# Fitting a helical minibinder to an anti-sigma factor antagonist

How do you cover a greasy patch of protein without stranding the polar groups around it? That is the problem posed by our target, a bacterial anti-sigma factor antagonist. The site mixes aliphatic side chains and a methionine with serine, threonine and charged residues, which pay a price whenever they lose their water.

Here is the target: MVIKTRESENVVIFDIEGEIRRSDAAQTTLHSLVKAQLDRGRRNVLLDLGGVEFIDSFGVGEILASYISTQNLGGKFKLCRISKKLLLIFQITMLHKVLEIHEDCDRALESFEKA

And here is the starting minibinder, 86 residues long: SLRRRLRRLKRRARRLMRELRRRRRRNSGSERGSELKILLREAKVQLKALDIIEKQQGFNEDNEEEKDKAISWYEFYISDIEEELQ

This is the structural model for those sequences.
């Protein structure tokens, strides 16, 4: 799992590539990286999932935990570029009802400006 | 019923959280304690997800299959966490 961080205006963007699995969670998890940005005062978080090929139950939990941590601080947490396979997982788990998912990241970034 | 399954699953998740907290305290400062902290967070997240499912439009014939699949998925996830405790 490779996670790269970039910024666009007041949005921190996590570019995630590979698999989100418990076996990759030695010391650094997706949730821990999101919390670090929240601790620095970021409140607008975007996950770019276009490079994610696989997600297990741990990975779904990581995304939900990141959403909850962001929401607890009054921030906004959004996803973009989700594959059809991953979208099906969010539909089965009913998390699509709480997660804001955009087809492309430009649309997602625009949505932060006017909220 | 699905509502009864959901209540049992939530109770199971709460029991798992209590066990995880107890084991984490006994293992504080160790690598095992750090692993248990992650598992505890997963159990807490699962409980919040089950609350979301419980509140979604009640339990009726229009959403019964959708909720059944979701509850089954979360049952598997709780089992996965329990296996990590072994």
């Amino acid at each position: 799992m490779v996670i790269k961080t970039r910024e666009s205006e007041n949005v921190v963007i996590f570019d995630i590539e590979g698999e989100i699995r418990r076996s990759d969670a030695a010391q650094t998890t997706l949730h821990s990286l999101v919390k670090a940005q929240l601790d620095r005062g970021r409140r607008n978080v975007l996950l770019d999932l276009g490079g994610v090929e696989f997600i297990d139950s741990f990975g779904v939990g990581e995304i939900l935990a990141s959403y909850i941590s962001t929401q607890n601080l009054g921030g906004k947490f959004k996803l973009c570029r989700i594959s059809k396979k991953l979208l099906l997982i969010f539909q089965i788990t009913m998390l699509h009802k709480v997660l804001e998912i955009h087809e492309d990241c430009d649309r997602a970034l625009e949505s932060f400006e006017k909220a | 019923s699905l509502r009864r399954r959901l209540r049992r699953l939530k109770r199971r998740a709460r029991r798992l959280m209590r066990e995880l907290r107890r084991r984490r305290r006994r293992n504080s400062g160790s690598e095992r304690g750090s692993e248990l902290k992650i598992l505890l967070r997963e159990a807490k997240v699962q409980l919040k997800a089950l609350d979301i499912i419980e509140k979604q439009q009640g339990f009726n014939e229009d959403n019964e299959e959708e909720k059944d699949k979701a509850i089954s998925w979360y049952e598997f996830y709780i089992s996965d966490i329990e296996e990590e405790l072994q």

Every structure and binding outcome you will meet is computed, and none is measured. Each round makes one or more swaps in the best design so far, which we will call the incumbent.

## Helix 2 along the target's surface

We begin with I38H, and the predicted interaction is essentially unaffected. The binder's Ile38 only grazes the target's Ala25 and Phe58, and histidine finds no lasting partner, so there seems to be little at stake. The starting design remains the incumbent.

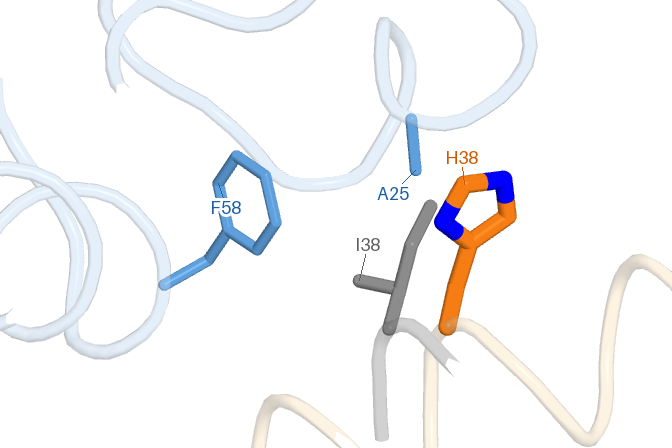
I38H beside target Ala25 and Phe58, with the old side chain gray, the new one orange and target residues blue. Dashes in these pictures mark polar contacts in a single prediction; only those that persist from model to model count as bonds in the text.

Computationally, the binder carrying E42W binds less favorably than the incumbent. Its Glu42 forms a salt bridge with the target's Arg22 and rests against Phe58. Tryptophan offers bulk without charge, a plausible reason why no reliable complex emerges. Glutamate stays.

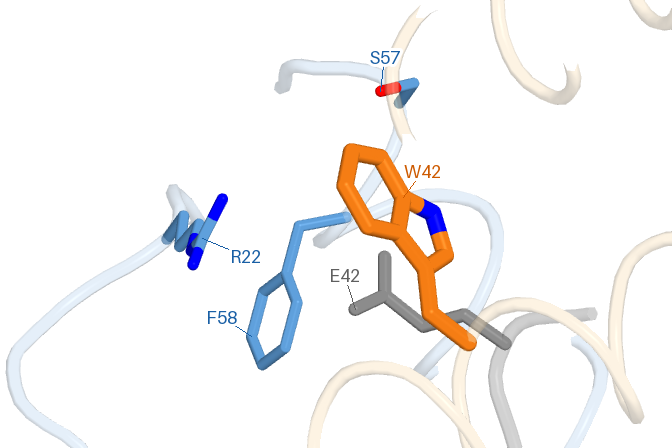
E42W with target Arg22, Ser57 and Phe58.

With A49E/Q56Y, predicted binding comes out weaker. In the incumbent, Ala49 brushes the target's Leu64, while Gln56 lies against target Met94 and Lys97. A charge beside leucine could be costly, but the variant's placement is uncertain and we cannot separate the swaps. Both are dropped.

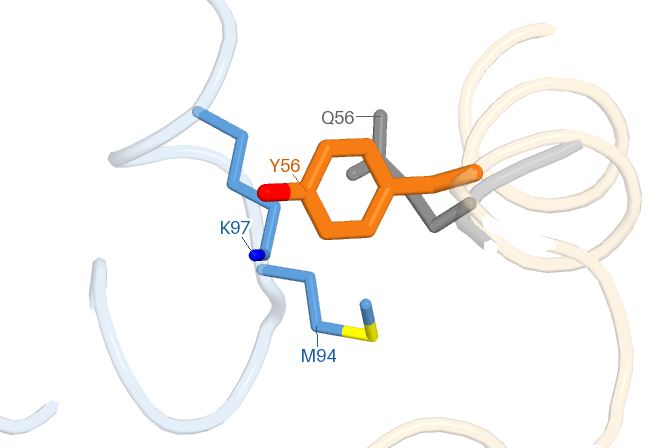
Q56Y near target Met94 and Lys97, with the variant laid onto the earlier design's pose.

After K48L/A49Y/K69Y/D80M, the binder is expected to bind more loosely. The original Lys48 leans on target Ile68, and Ala49 and Lys69 skim target Leu64 and Ile92, respectively. On helix 3, Asp80 pairs with target Arg22 and hydrogen-bonds to Ser57, chemistry that methionine is ill suited to replace. With no dependable model of the complex, we cannot assign blame, and we keep none of them.

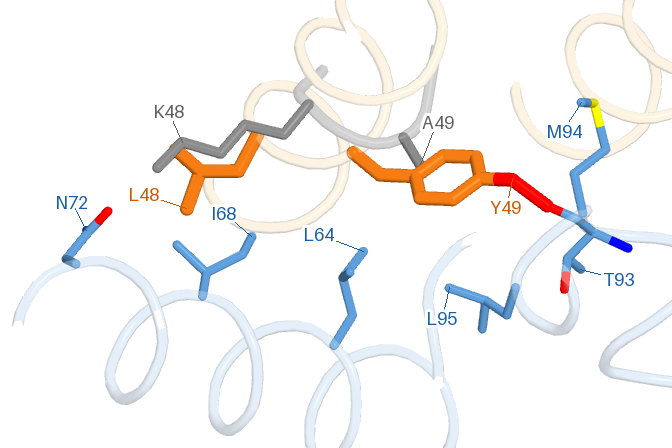
A49Y and K48L amid target residues including Leu64, Ile68 and Met94.

## Where helices 2 and 3 meet the target's Ser57 and Arg22

Swapped into the incumbent, W73A boosts predicted binding. Trp73, on helix 3, covers the target's Ser57, Val60, Ile92 and Thr93, whereas alanine hardly reaches the last two. But look at its neighbors in the binder. Glu42 gains a hydrogen bond to target Ser57, and Gln46 gains one to that serine's backbone. Tyr77 gives up its own bond to that backbone and settles against target Thr93. Perhaps the big ring was keeping other side chains from seating. We carry Ala73 forward.

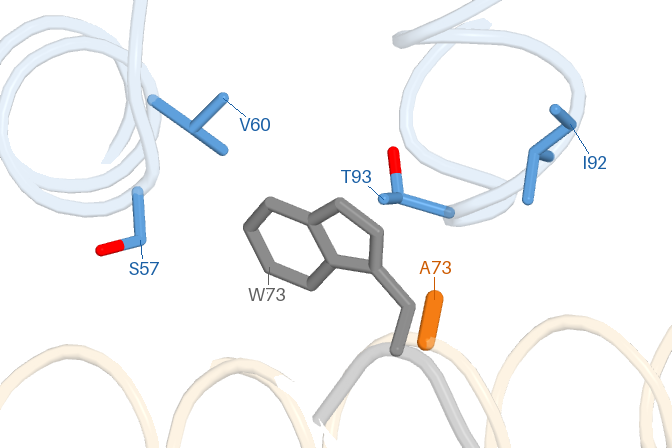
W73A with target Ser57, Val60, Ile92 and Thr93.

After L39E, the modelled binder holds on far more loosely. Leu39, on helix 2, lies against the target's Arg22. You might expect glutamate to make a salt bridge there, yet it scarcely makes contact, and binder Asp80 loses its hydrogen bond to target Ser57. Nonpolar support for the arginine seems more useful than another charge, and leucine stays.

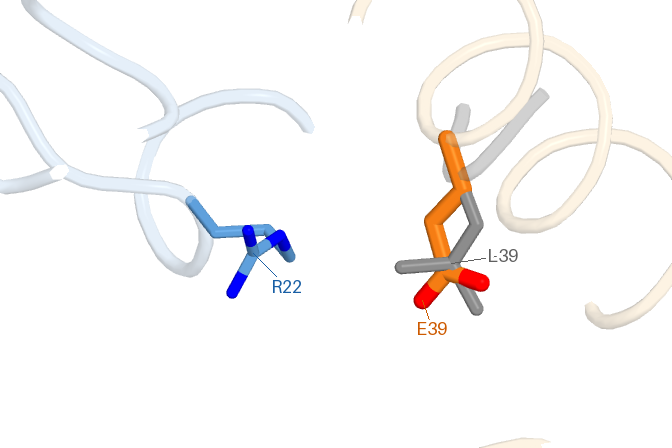
L39E beside target Arg22.

The predicted interaction between the target and the Y74F/Y77D variant suffers badly. Both tyrosines sit on helix 3. Tyr74 hydrogen-bonds to the backbone of target Thr93, and Tyr77 covers target Ser57 and Thr93. One swap removes a hydroxyl and the other trades a ring for a charge. Either could explain why the variant finds no convincing position, and both are discarded.

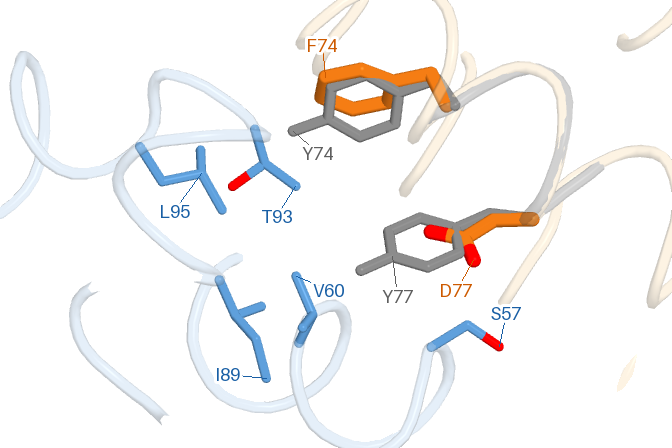
Y74F/Y77D laid onto the earlier design's pose, near target Ser57, Val60 and Thr93.

In the calculation, Q46H binds more favorably than the incumbent. On helix 2, histidine preserves glutamine's hydrogen bond to the backbone of target Ser57, adds one to its side chain and meets target Val60. Binder Glu42 also closes in on the serine, although Asp80 loses its bond there. A compact polar ring appears to suit a spot where a hydroxyl adjoins a hydrocarbon. His46 joins the incumbent.

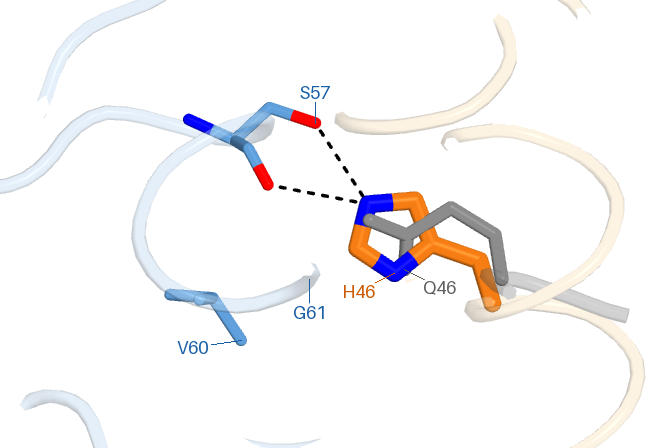
Q46H with target Ser57, Val60 and Gly61.

## Helix 3 and the target's Met94 loop

With K67F, computed binding comes out much weaker. The binder's Lys67 rests on target Met94. Aromatic rings often pair well with methionine, but this variant cannot be placed reliably, so the contacts offer no explanation. We retain lysine.

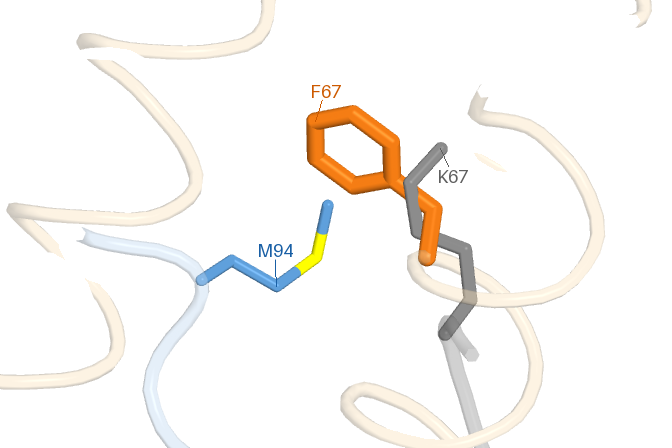
K67F beside target Met94.

After A73Y, the prediction is for looser binding. Tyrosine presses against the target's Ile92 and Thr93, which alanine only skims. Both tryptophan and tyrosine thus touch more and fare worse than alanine, suggesting that bulk here hinders the surrounding fit. Alanine stays.

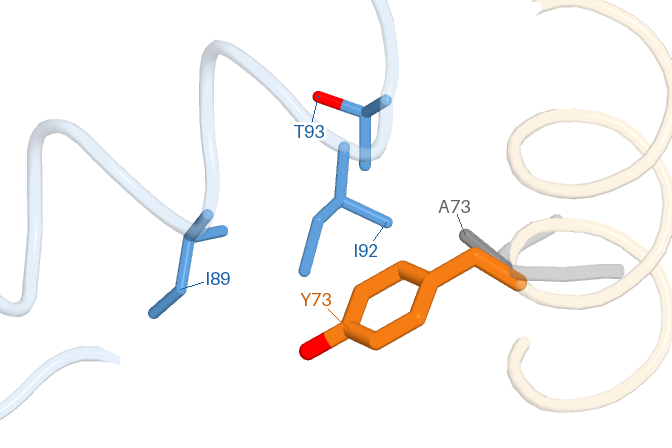
A73Y with target Ile89, Ile92 and Thr93.

Introduced into the incumbent, A70L severely impairs predicted binding. The binder's Ala70 sits against target Met94, and the leucine variant yields no trustworthy arrangement. Its branched, nonpolar tip may fit poorly beside the loop, though that is a guess. The swap is dropped.

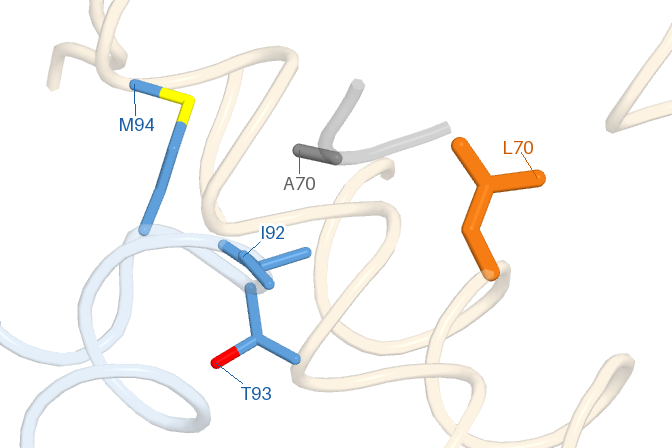
A70L laid onto the earlier design's pose, with target Ile92, Thr93 and Met94.

After E66W, the binder's computed hold is far looser. Its Glu66 does two jobs, touching target Met94 and forming a salt bridge with Lys97. Tryptophan cannot pair with that charge, which may be why no clear binding mode appears. We keep glutamate.

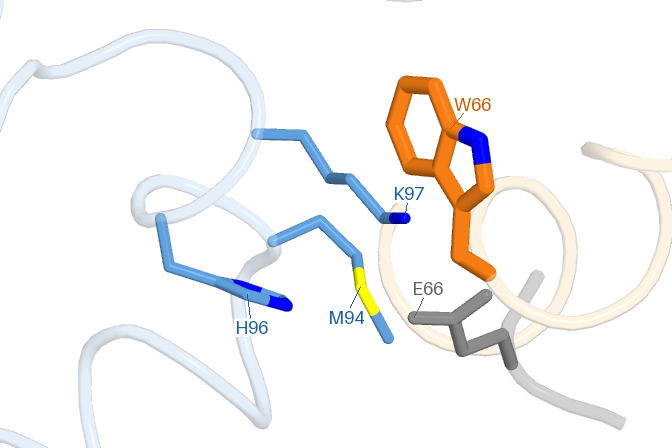
E66W with target Met94, His96 and Lys97.

## From the target's Arg22 across to Val98

The modelled interaction between the target and the E42D variant suffers. By now the binder's Glu42 pairs with target Arg22, lies against Ser57 and Phe58, and hydrogen-bonds to the serine and to the phenylalanine's backbone. Aspartate retains only the salt bridge, and binder His46 loses its bond to the serine's side chain. The charge is unchanged, so reach is the likely issue. Glutamate stays.

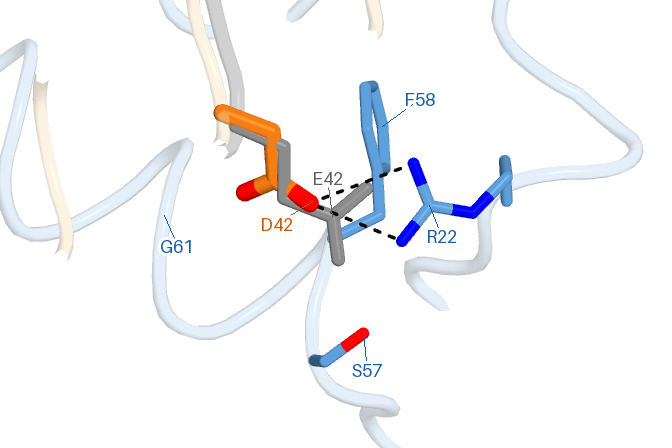
E42D with target Arg22, Ser57, Phe58 and Gly61.

Computationally, the binder carrying Q56K/Q57V compares favorably with the incumbent. At the end of helix 2, Gln56 has only glancing contacts at this stage, whereas lysine reaches target Tyr67 with a hydrogen bond. In the binder's adjoining loop, Val57 covers target Met94 and Lys97 as glutamine did, but with a less polar surface. Either could help, and both go forward.

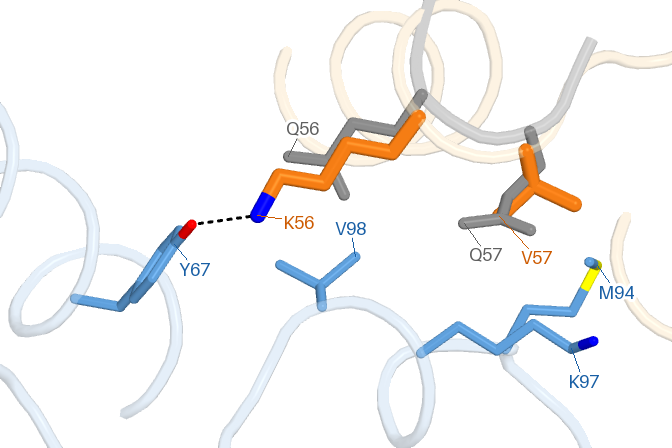
Q56K/Q57V with target Tyr67, Met94, Lys97 and Val98.

With L20A/L36A/V45T/A70Q, predicted binding comes out stronger. Binder positions 20 and 36, on helices 1 and 2, have no persistent target contact before or after. Thr45 keeps valine's contacts with target Gly61 and Leu64 and adds Ala65. Gln70 extends from target Met94 to Thr93, so size alone probably does not explain leucine's result there. Binder Ala49 now meets target Leu64, and Lys56 trades its bond with target Tyr67 for contact with Val98. No single swap can claim the credit, and all four enter the incumbent.

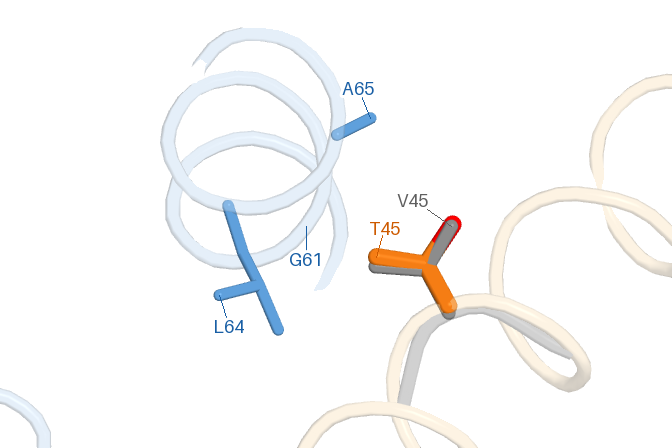
V45T with target Gly61, Leu64 and Ala65.

After E42N/Y77S, the binder is expected to bind much more loosely. Its Asn42 still touches target Phe58 but has neither the salt bridge nor the hydrogen bonds. Its Ser77 just grazes target Ser57, where tyrosine spanned Ser57, Val60 and Thr93. Binder Leu39, Thr45 and His46 lose contacts too. Lost charge and lost packing may both contribute, and the incumbent stands.

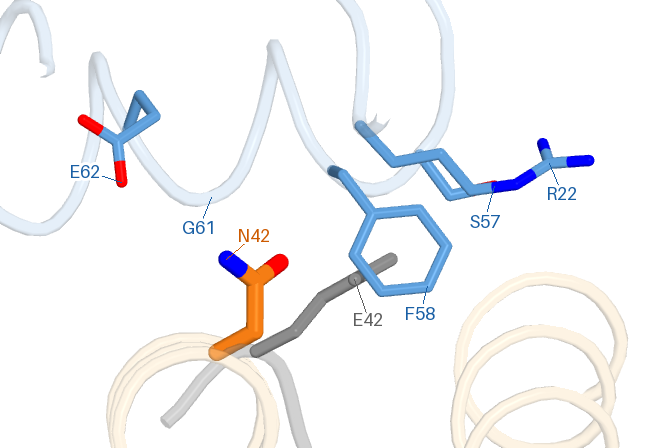
E42N amid target residues including Arg22, Ser57 and Phe58.

Made together, the swaps R32P/T45G/K67L/Q70A impair modelled binding. Binder Gly45 only skims target Leu64 and Ile68, Ala70 gives up target Thr93, and Leu67 keeps target Met94. Binder position 32 stays clear of the target, but proline and glycine both tend to destabilize helices. A disturbed helix 2 could explain why its Ile38, Leu39 and Glu42 also lose contacts. We keep none of these swaps.

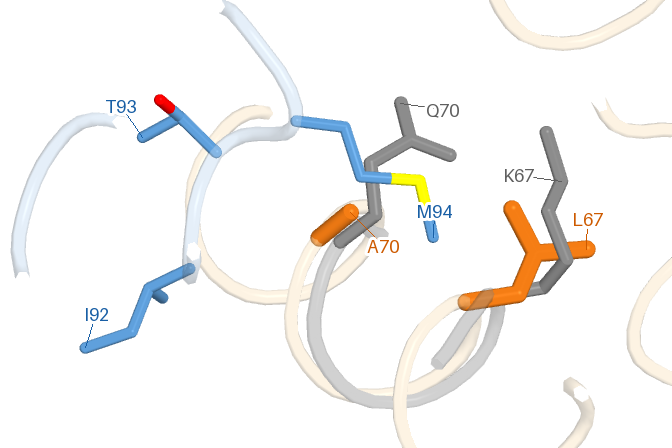
Q70A and K67L with target Ile92, Thr93 and Met94.

After E42L, the binder is predicted to hold on far more loosely. Leucine lies against target Phe58 and Gly61 but can make none of glutamate's polar bonds. Binder Ile38, Leu39 and His46 each lose a contact, and a new salt bridge from binder Glu84 to target Arg22 apparently does not compensate. Glutamate stays.

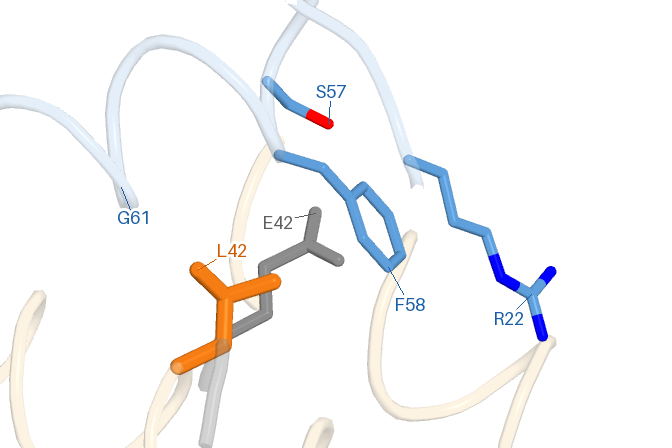
E42L with target Arg22, Ser57, Phe58 and Gly61.

## The whole interface

The best design carries L20A/L36A/V45T/Q46H/Q56K/Q57V/A70Q/W73A. It is predicted to bind far better than the starting design, and its interface is modelled with confidence.

Here is its sequence: SLRRRLRRLKRRARRLMREARRRRRRNSGSERGSEAKILLREAKTHLKALDIIEKKVGFNEDNEEEKDKQISAYEFYISDIEEELQ

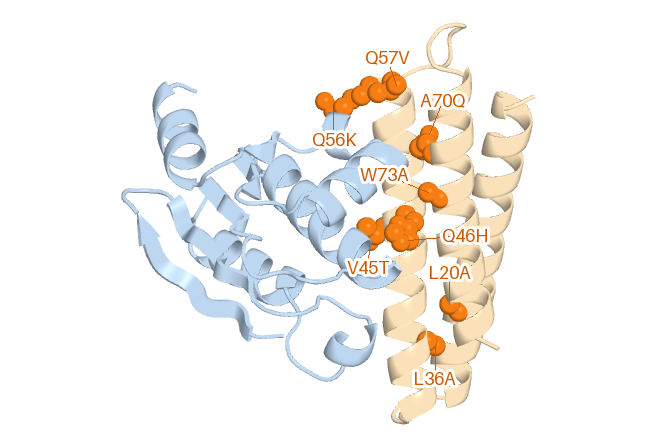
The final complex, with the target pale blue, the binder pale orange and side chains that differ from the start as orange spheres.

So what does this target want? Around its Arg22, Ser57 and Phe58, the predictions favor a glutamate at binder position 42, apparently for both charge and reach, supported by nonpolar Leu39 and the hydrogen-bonding ring of His46. Binder Asp80 gives the arginine another partner.

Along the target's Thr93 and Met94, they favor keeping the binder's Tyr74 and Tyr77, tested only as a pair, with a small residue at 73 and the flexible, charged Glu66 and Lys67. Binder Thr45, Lys56, Val57 and Gln70 line the largely nonpolar stretch, though their support comes only from combined swaps.

The predictions argue against shortening or neutralizing the binder's Glu42, putting an acid at 39 or leucine at 70, and placing aromatic bulk at 66, 67 or 73. At this site, they favor side chains that leave room for their neighbors' polar bonds over those that simply cover more surface.